The target is an SCP2 domain-containing protein from Actinomycetota, possibly just one domain of it: MHTTTAIDATSLVLYQHLARRMNHLEEHFRLLGEADMTVAIVVKAPAYTFTVQLVFEELRCEGLDAVTSDEAKLADFQLVGDLASWNAMFDDIVTNGAASGDFTINSLALRGNRISCEGTDPMGLDKFSRFNQTLQDFLDGAAHIDLTRSNV

The starting binder is a nanobody of 122 residues, numbered sequentially along the chain: QVQLVESGGGLVQAGGSLRLSCAASGLTFSIRDVGWFRQAPGKEREFVAAISRDGVTAYADSVKGRFTISRDNSKNTQYLQMNSLKPEDTAVYYCAATLKPGFISPRRVAYWGQGTQVTVSS

Computed backbone of the complex, before any changes:
């Protein structure tokens, strides 16, 4: 019996899939331009916080690690939101093939308390403004996860 | 040539303190994220502490509140003050420096020291 697996925003495996996809789609990301950023994604679930740090260089995601909230302070910026906020974005991505409207990372960050863009270095924070489309296209890869796979 | 030279390791009783130093030559600490990792026998090298080029500090949960990282840019040196040491802190401690933010993973480290042994006896 096969079951459909929902997107798990607190799973390192999700982000590993997104990185593999980006790294096989260099021509797509070339249209957005090269990136240079270290990003911490912080997902606050009711009983715990999951944090992953992602390293983007040129047209690739070259690094990915689960980290503590304290370690995440070393990123260029952090994107901090509760699980419901991240789920809203990922649900939109899965349903529509890409985040749209109010559910893009840029929209969720601009409306305040849904997702907060945090950092202590203004040059690091500026990278969110410069590279948010690359980050969004990376996250949109969730629409291409094989949620029914019983083999690889 | 780039060298990171650790000192200050040794044997200490549980509850004691040590101060590790790492002096750099051939590179400038003030423009880099710098920090410390440690490796116990049979385990992976793990993050201990870091201080970013703009002064943000981060610590592993297991050492938070007991260890303090600092640096003296005029001496191109960073320090790890280790208080309330436990036998679980026994490891080789490595000085580390990187050119980019994200000093959390060993693969992001550009430069390593030779390591200094810290042994905490019960």
């Amino acid at each position: 019996m096969h079951t459909t697996t929902a997107i798990d925003a607190t799973s390192l495996v999700l982000y590993q899939h997104l990185a593999r996809r980006m790294n096989h789609l260099e021509e797509h990301f070339r249209l957005l331009g090269e990136a240079d950023m270290t990003v911490a994604i912080v997902v606050k679930a009711p009983a715990y916080t999951f944090t992953v740090q992602l390293v983007f260089e040129e047209l690739r995601c070259e690094g990915l690690d689960a980290v503590t909230s304290d370690e995440a302070k070393l990123a260029d910026f952090q994107l901090v939101g509760d699980l419901a906020s991240w789920n809203a974005m990922f649900d939109d991505i899965v349903t529509n093939g890409a985040a749209s409207g109010d559910f893009t990372i840029n929209s969720l960050a601009l409306r305040g308390n849904r997702i907060s863009c945090e950092g202590t270095d203004p040059m690091g924070l500026d990278k969110f403004s410069r590279f948010n489309q690359t980050l969004q296209d990376f996250l949109d890869g969730a629409a291409h996860i094989d949620l029914t796979r019983s083999n690889v | 040539q780039v060298q990171l030279v650790e000192s200050g390791g040794g044997l200490v009783q549980a509850g004691g303190s040590l101060r590790l130093s790492c002096a750099a030559s051939g590179l400038t600490f003030s423009i880099r994220d710098v920090g410390w990792f440690r490796q116990a026998p049979g385990k992976e090298r793990e993050f201990v502490a870091a201080i970013s080029r703009d002064g943000v500090t981060a610590y592993a949960d297991s050492v938070k509140g007991r260890f303090t990282i600092s640096r003296d840019n005029s001496k191109n040196t960073q320090y790890l003050q280790m208080n309330s040491l436990k036998p679980e802190d026994t490891a080789v401690y490595y000085c580390a420096a990187t050119l980019k933010p994200g000093f959390i993973s060993p693969r992001r480290v550009a430069y390593w020291g030779q390591g200094t042994q810290v042994t905490v006896s019960s």

The site is rich in acidic residues. The nanobody's CDR3 loop lies against target strands carrying Thr38, Gln53, Val55, Glu57 and Asp65. Its CDR2 loop meets a helical stretch from Asp70 to Leu74, along with a loop bearing Thr120 and Asp121.

Every structure and binding effect here is a computed prediction, and none is an experimental result. Each mutant is built from, and compared with, the best design so far, called the parent. Replacements are always in the binder.

What happens if we change serine 105 to lysine? This CDR3 serine only grazes the target's Asp65.

Prediction: The mutant ranks far higher and becomes the parent. Lys105 packs against Asp65, and the binder's Asp54 gains a hydrogen bond to the target's Thr120. No salt bridge to Asp65 appears, so the longer reach may matter more than the charge.

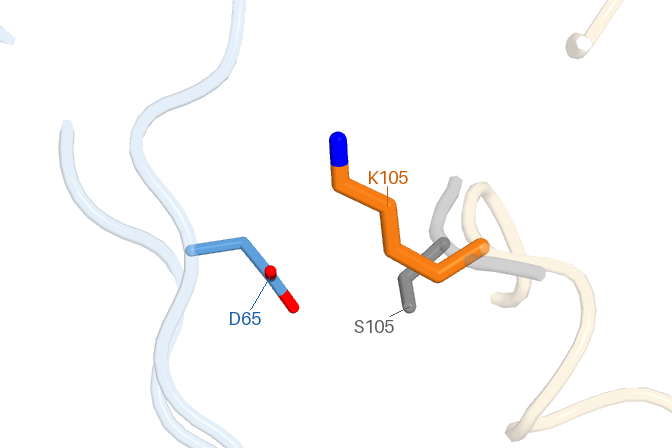
Serine 105 to lysine beside Asp65, with the old side chain gray, the new one orange and target residues blue. Here and below, any dashes link polar atoms that lie close in one sampled model; some don't hold up in repeat predictions, and the text doesn't count them.

How about lysine 100 to arginine? In CDR3, Lys100 forms salt bridges with the target's Asp36 and Glu57.

Prediction: Predicted affinity decreases, and the parent stays. Arginine keeps those bridges, so its own contacts do not explain the drop. Elsewhere, the binder's Asp54 loses its bond to the target's Thr120, while Arg107 gains one to the backbone of the target's Leu64.

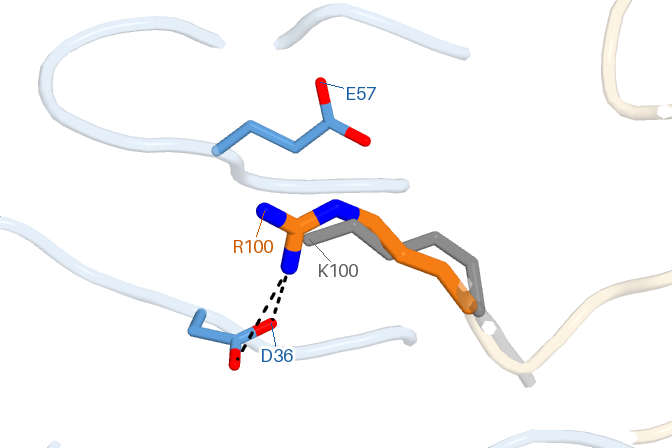
Lysine 100 to arginine, with the target's Asp36 and Glu57.

What about combining tyrosine 59 to glutamate, lysine 100 to serine, lysine 105 to phenylalanine and arginine 108 to tyrosine? Tyr59, in CDR2, bonds through its backbone to the target's Asp70. The other three meet the target's Asp36, Glu57 and Asp65.

Prediction: By the model, this mutant is far less likely to bind, and it cannot be placed reliably. Removing three positive charges and adding a negative one probably suits an acidic site poorly, though no single replacement can be blamed.

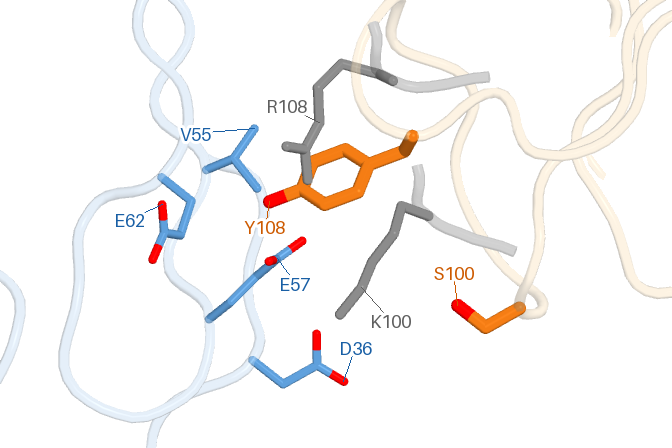
Arginine 108 to tyrosine and lysine 100 to serine, overlaid on the parent's pose near the target's Asp36, Val55, Glu57 and Glu62.

Does it matter if we change only arginine 108 to lysine? This CDR3 arginine makes a salt bridge with the target's Glu57.

Prediction: The mutant ranks far lower, with no trustworthy bound arrangement. The charge is preserved, so this particular parent may rely on arginine's greater reach or its broad, hydrogen-bonding tip.

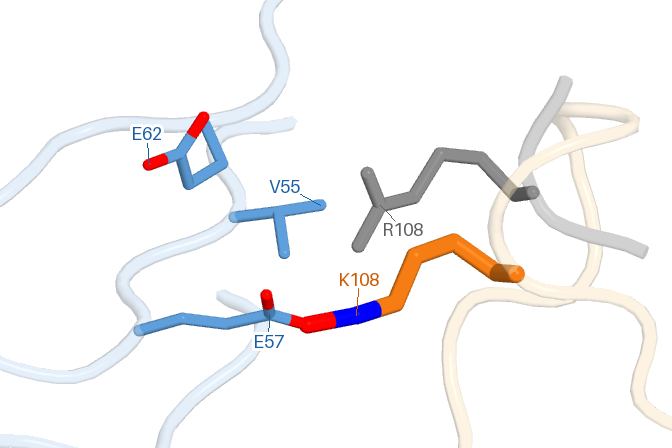
Arginine 108 to lysine, with the target's Val55, Glu57 and Glu62.

What follows from alanine 50 to glycine, glycine 102 to histidine, lysine 105 to tryptophan and arginine 108 to lysine together? Ala50 rests on the target's Leu74, and Gly102 makes a backbone-to-backbone hydrogen bond with that leucine. Lys105 and Arg108 meet the target's Asp65 and Glu57.

Prediction: This design is far inferior by the score, and its placement is uncertain. Lysine at 108 causes a large drop even alone, so we learn little about the other replacements.

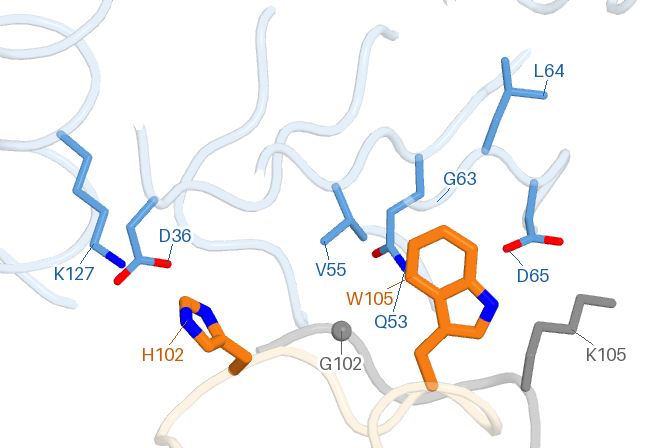
Glycine 102 to histidine and lysine 105 to tryptophan, overlaid on the parent's pose near the target's Gln53, Val55 and Asp65.

Where do aspartate 33 to isoleucine, aspartate 54 to asparagine, lysine 100 to arginine and proline 101 to asparagine take us? Asp33, in CDR1, brushes the target's Leu74. Asp54 bonds to the target's Thr120 but sits near the like-charged Asp121. Lys100 pairs with the target's Asp36 and Glu57, while Pro101 bonds through its backbone to Thr38 and rests on Asp76.

Prediction: Predicted affinity increases, and all four carry forward. Ile33 packs on the target's Leu74, Asn54 bonds to the Thr120 backbone, Arg100 adds packing on Val55, and Asn101 adds hydrogen bonds to Asp76 and Asp121. The binder's Phe103 also engages the target's Gln53 and Val67, although some contacts with the helix are lost. Shedding negative charge near an acidic surface plausibly helps, but the credit belongs to the group.

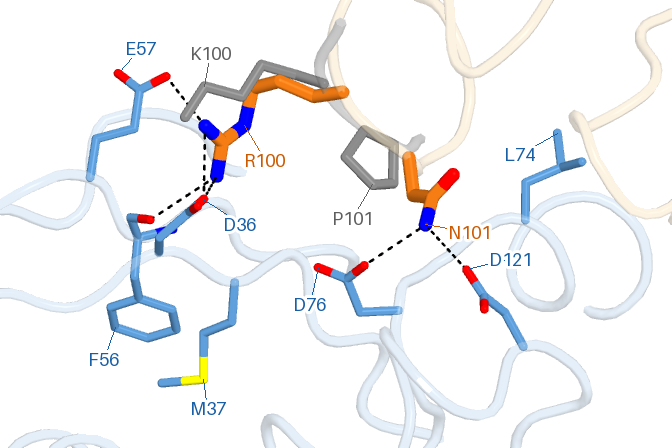
Lysine 100 to arginine and proline 101 to asparagine, with the target's Asp36, Glu57, Asp76 and Asp121.

What does tyrosine 59 to asparagine do? In this parent, Tyr59 makes only slight contact with the target's Asp70.

Prediction: The ranking hardly moves, and tyrosine stays. Asn59 has no consistent partner on the target, suggesting that the ring contributes little.

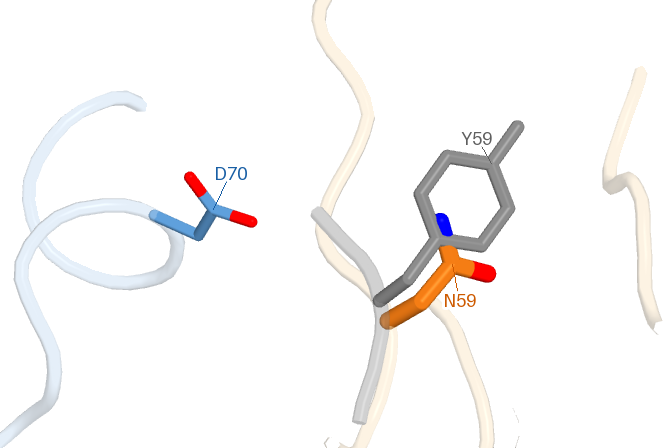
Tyrosine 59 to asparagine, near the target's Asp70.

What if we now return arginine 100 to lysine? Arg100 pairs with the target's Asp36 and Glu57 and lies against Val55.

Prediction: The mutant is about as likely to bind, by the model, so arginine stays. Lysine keeps the packing and the Asp36 bridge, though not the bridge to Glu57. Either long, positive side chain seems to serve here, which suggests that the parent's gain comes from its other replacements.

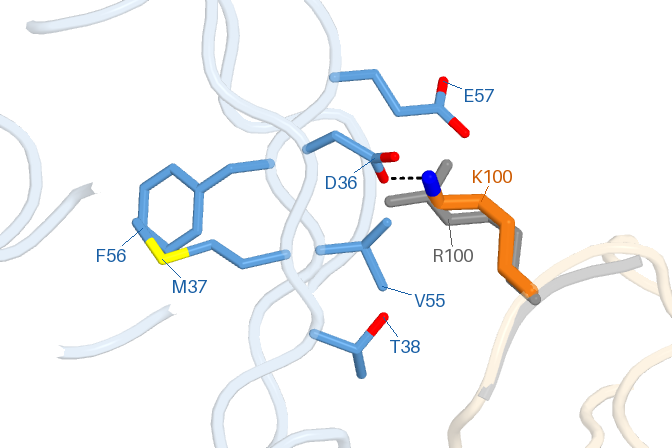
Arginine 100 to lysine, with the target's Asp36, Val55 and Glu57.

How does threonine 57 to proline fare? This CDR2 threonine only skims the target's Asp70.

Prediction: Predicted affinity is essentially unchanged, and threonine remains. Proline is just as peripheral, although the binder's Val56 loses its packing on the target's Leu74. The loop apparently tolerates a more rigid residue here.

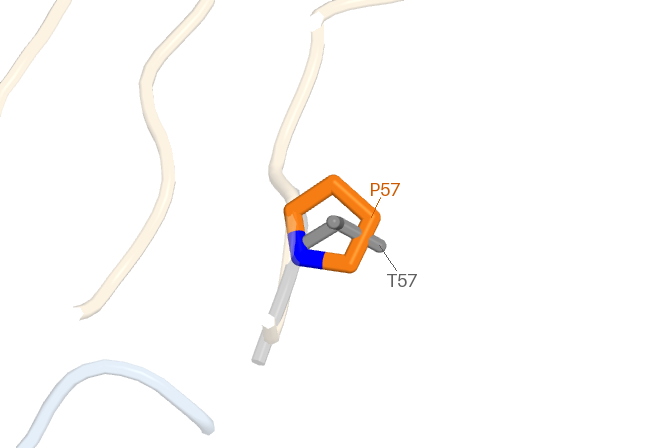
Threonine 57 to proline, with no target residue close enough to draw.

And arginine 100 to valine? Arg100 reaches over the target's Val55 toward Asp36 and Glu57.

Prediction: The mutant is inferior by the score and is set aside. Valine makes only a faint contact with Glu57, losing the salt bridges and the packing. It probably lacks both the length and the charge that arginine and lysine share.

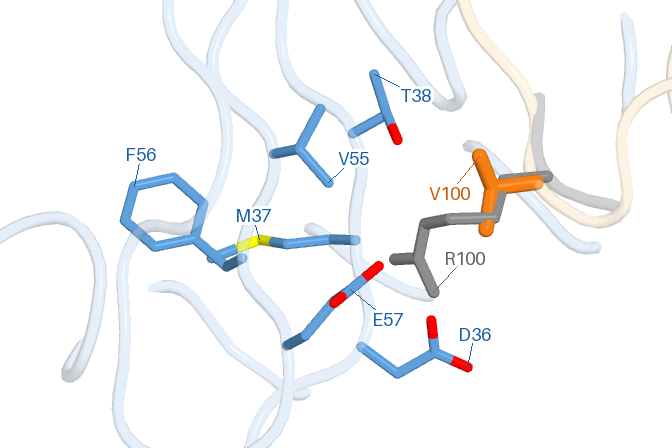
Arginine 100 to valine, with the target's Asp36, Val55 and Glu57.

What comes of changing asparagine 54, phenylalanine 103, lysine 105 and arginine 108 all to glycine? Asn54 contacts the target's Thr120 and Asp121. Phe103 bonds through its backbone to the target's Gln53 and packs on Val67 and Glu71. Lys105 lies on the target's Asp65, and Arg108 bonds to the Glu62 backbone.

Prediction: Predicted affinity decreases sharply, and no dependable complex emerges. Stripping so many side chains removes contact surface and probably loosens CDR3, but the individual effects cannot be separated.

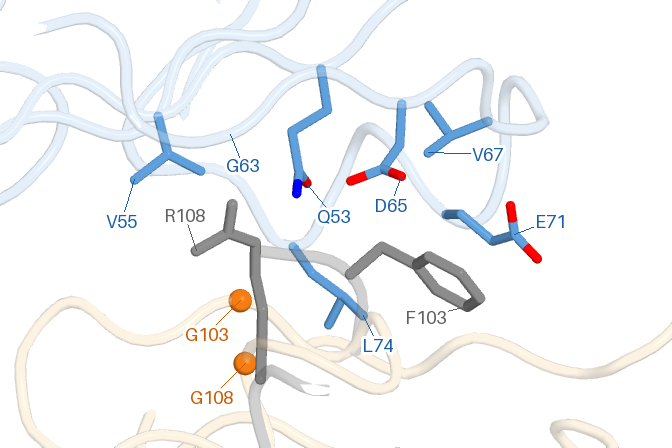
Phenylalanine 103 and arginine 108 to glycine, overlaid on the parent's pose near the target's Gln53, Val55, Val67 and Glu71.

What about phenylalanine 103 to alanine on its own? The residue packs on the target's Val67 and Glu71, with its backbone bonded to Gln53.

Prediction: This mutant is more likely to bind, by the model, and becomes the parent. Alanine keeps all those contacts, so the ring seems unnecessary, and a small side chain may fit more comfortably. The contacts alone do not explain the gain, since the binder's Asn101 and Arg108 lose their bonds to the target's Asp121 and Glu62.

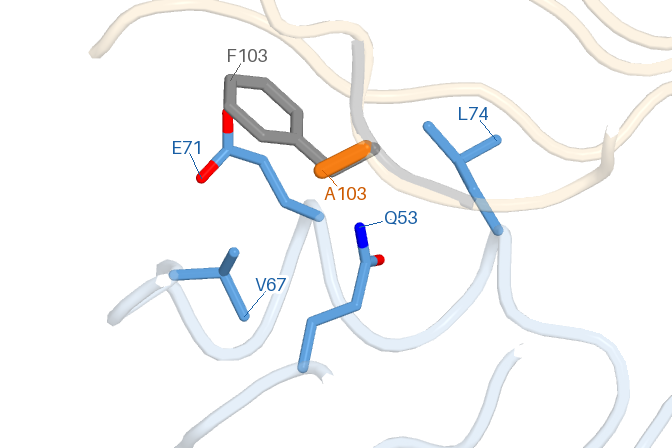
Phenylalanine 103 to alanine, with the target's Gln53, Val67, Glu71 and Leu74.

Does isoleucine 104 to methionine make a difference? In this parent, Ile104 has no lasting contact with the target.

Prediction: The two rank about equally, and isoleucine stays. Methionine finds no steady partner either, which probably explains the tie.

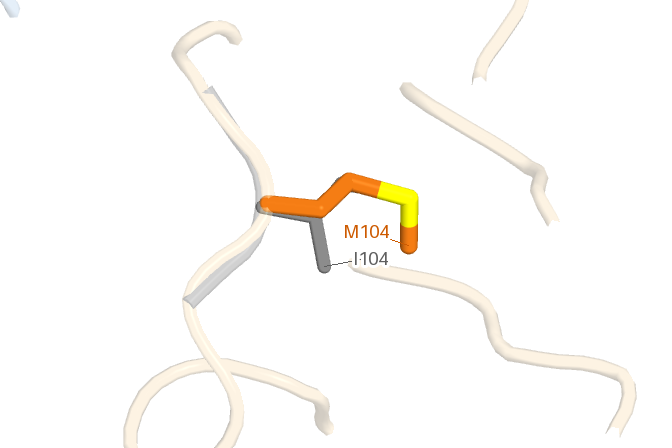
Isoleucine 104 to methionine, with no target residue near enough to show.

What is the joint effect of isoleucine 33 to serine, arginine 100 to tyrosine, glycine 102 to phenylalanine and arginine 107 to histidine? Ile33 grazes the target's Leu74, and Gly102 bonds to its backbone. Arg100 forms salt bridges with the target's Asp36 and Glu57, and Arg107 with Asp65.

Prediction: The mutant ranks far lower. Tyr100 and His107 offer hydrogen bonds in place of salt bridges, and Ser33 loses touch with the target. Phe102 packs on the target's Thr38, Gln53 and Val55 but gives up the Leu74 bond. New contacts, here and elsewhere, apparently cannot offset the combined losses.

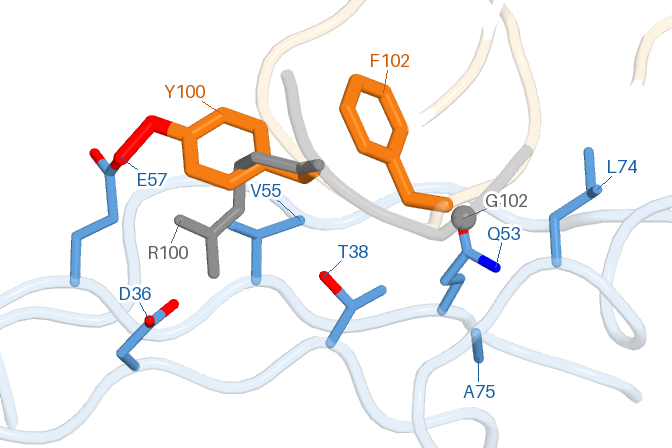
Arginine 100 to tyrosine and glycine 102 to phenylalanine, with the target's Asp36, Thr38, Val55, Glu57 and Leu74.

What happens with arginine 108 to serine? Arg108 now simply packs on the target's Val55.

Prediction: Predicted affinity holds about level, and arginine stays. Serine makes no stable contact, while the binder's Ile33 settles against the target's Leu74. The contrast with lysine at 108 may reflect the changed parent, in which Arg108 no longer pairs with the target's Glu57.

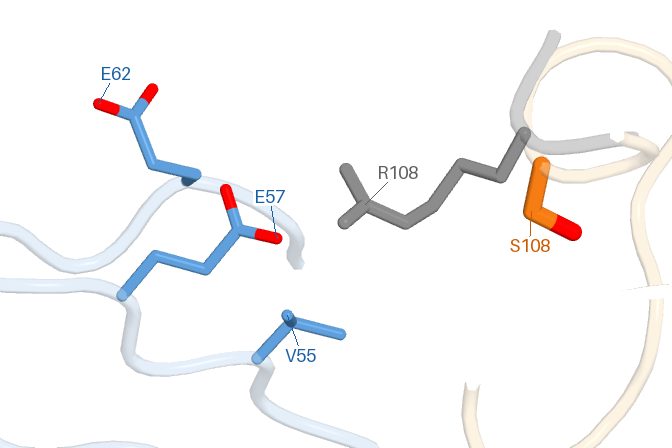
Arginine 108 to serine, with the target's Val55, Glu57 and Glu62.

What if we revert asparagine 101 to proline? Asn101 bonds to the target's Asp76, packs on Ala75 and bonds through its backbone to Thr38.

Prediction: The designs are comparable by the score, so asparagine remains. Proline keeps the Thr38 bond and packs on Asp76. The backbone interaction that both residues share may be what counts.

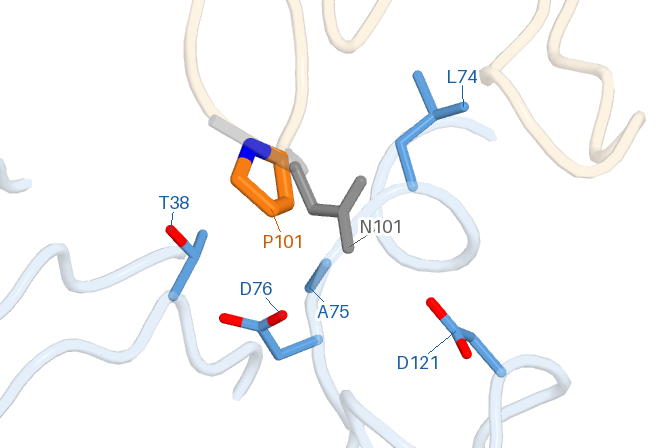
Asparagine 101 to proline, with the target's Thr38, Ala75 and Asp76.

How does lysine 105 to glutamine compare? Lys105 lies against the target's Asp65.

Prediction: The mutant is roughly as likely to bind, by the model, and lysine stays. Neutral glutamine packs on Asp65 too, supporting the idea that reach matters more than charge here.

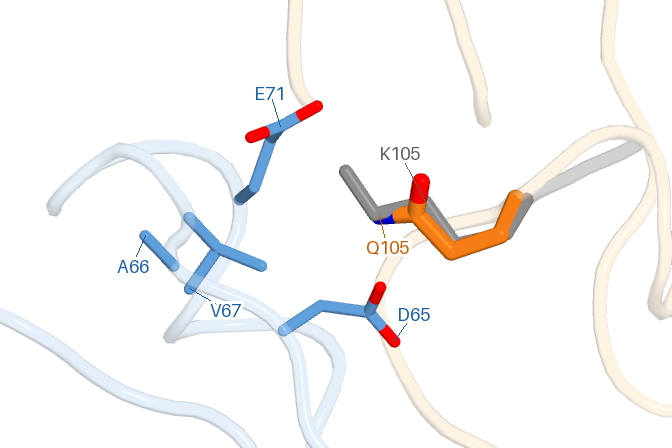
Lysine 105 to glutamine, with the target's Asp65, Val67 and Glu71.

What does glycine 102 to tyrosine do alone? Gly102 hydrogen-bonds to the target's Leu74, backbone to backbone.

Prediction: The mutant ranks lower, and glycine stays. Tyrosine packs on the target's Val55, but the binder shifts and the Leu74 bond disappears. The binder's Arg100 also loses its bridge to the target's Asp36. A ring probably keeps the backbones apart, consistent with phenylalanine losing the same bond.

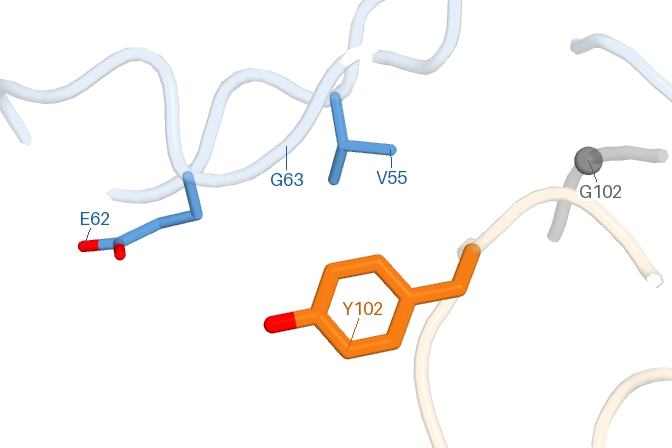
Glycine 102 to tyrosine, with the old binder overlaid on the new pose, near the target's Val55, Glu62 and Gly63.

The best design overall is the mutant that introduces Ala103, which also carries Ile33, Asn54, Arg100, Asn101 and Lys105. It ranks far higher than the start and has a confidently predicted interface: QVQLVESGGGLVQAGGSLRLSCAASGLTFSIRIVGWFRQAPGKEREFVAAISRNGVTAYADSVKGRFTISRDNSKNTQYLQMNSLKPEDTAVYYCAATLRNGAIKPRRVAYWGQGTQVTVSS

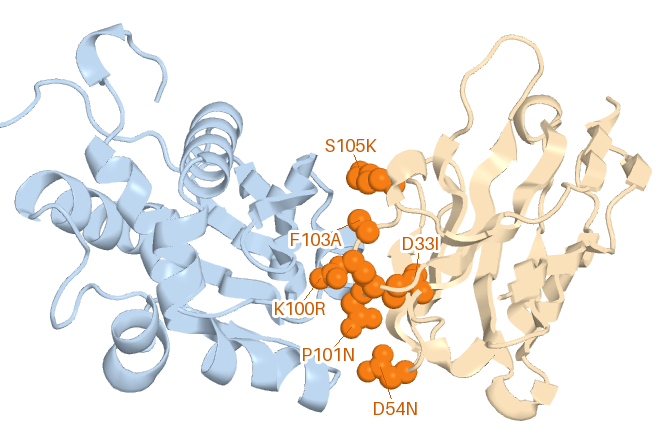
The final complex, with the target pale blue, the binder pale orange and side chains that differ from the start as orange spheres.

For this target, the predictions favor a CDR3 whose backbone at 101, 102 and 103 bonds to the target's Thr38, Leu74 and Gln53. That stretch does best with asparagine or proline at 101, glycine at 102 and a small alanine at 103. Position 100 wants a long, positive side chain facing the target's Asp36 and Glu57. Position 105 wants enough length to pack on the target's Asp65, as lysine or glutamine does, while Arg107 supplies the salt bridge there.

On the other side, the binder's Val56 and Ala58 cover the target's helix around Leu74, Lys64 pairs with the target's Asp70, and a neutral Asn54 sits by Thr120 and Asp121, though none of these is tested alone. Binder positions 57, 59 and 104 tolerate the replacements tried, and 108 matters in some parents more than others. The predictions argue against a bulky ring at 102, a short, uncharged residue at 100, and removing several positive charges at once from a loop facing so acidic a surface.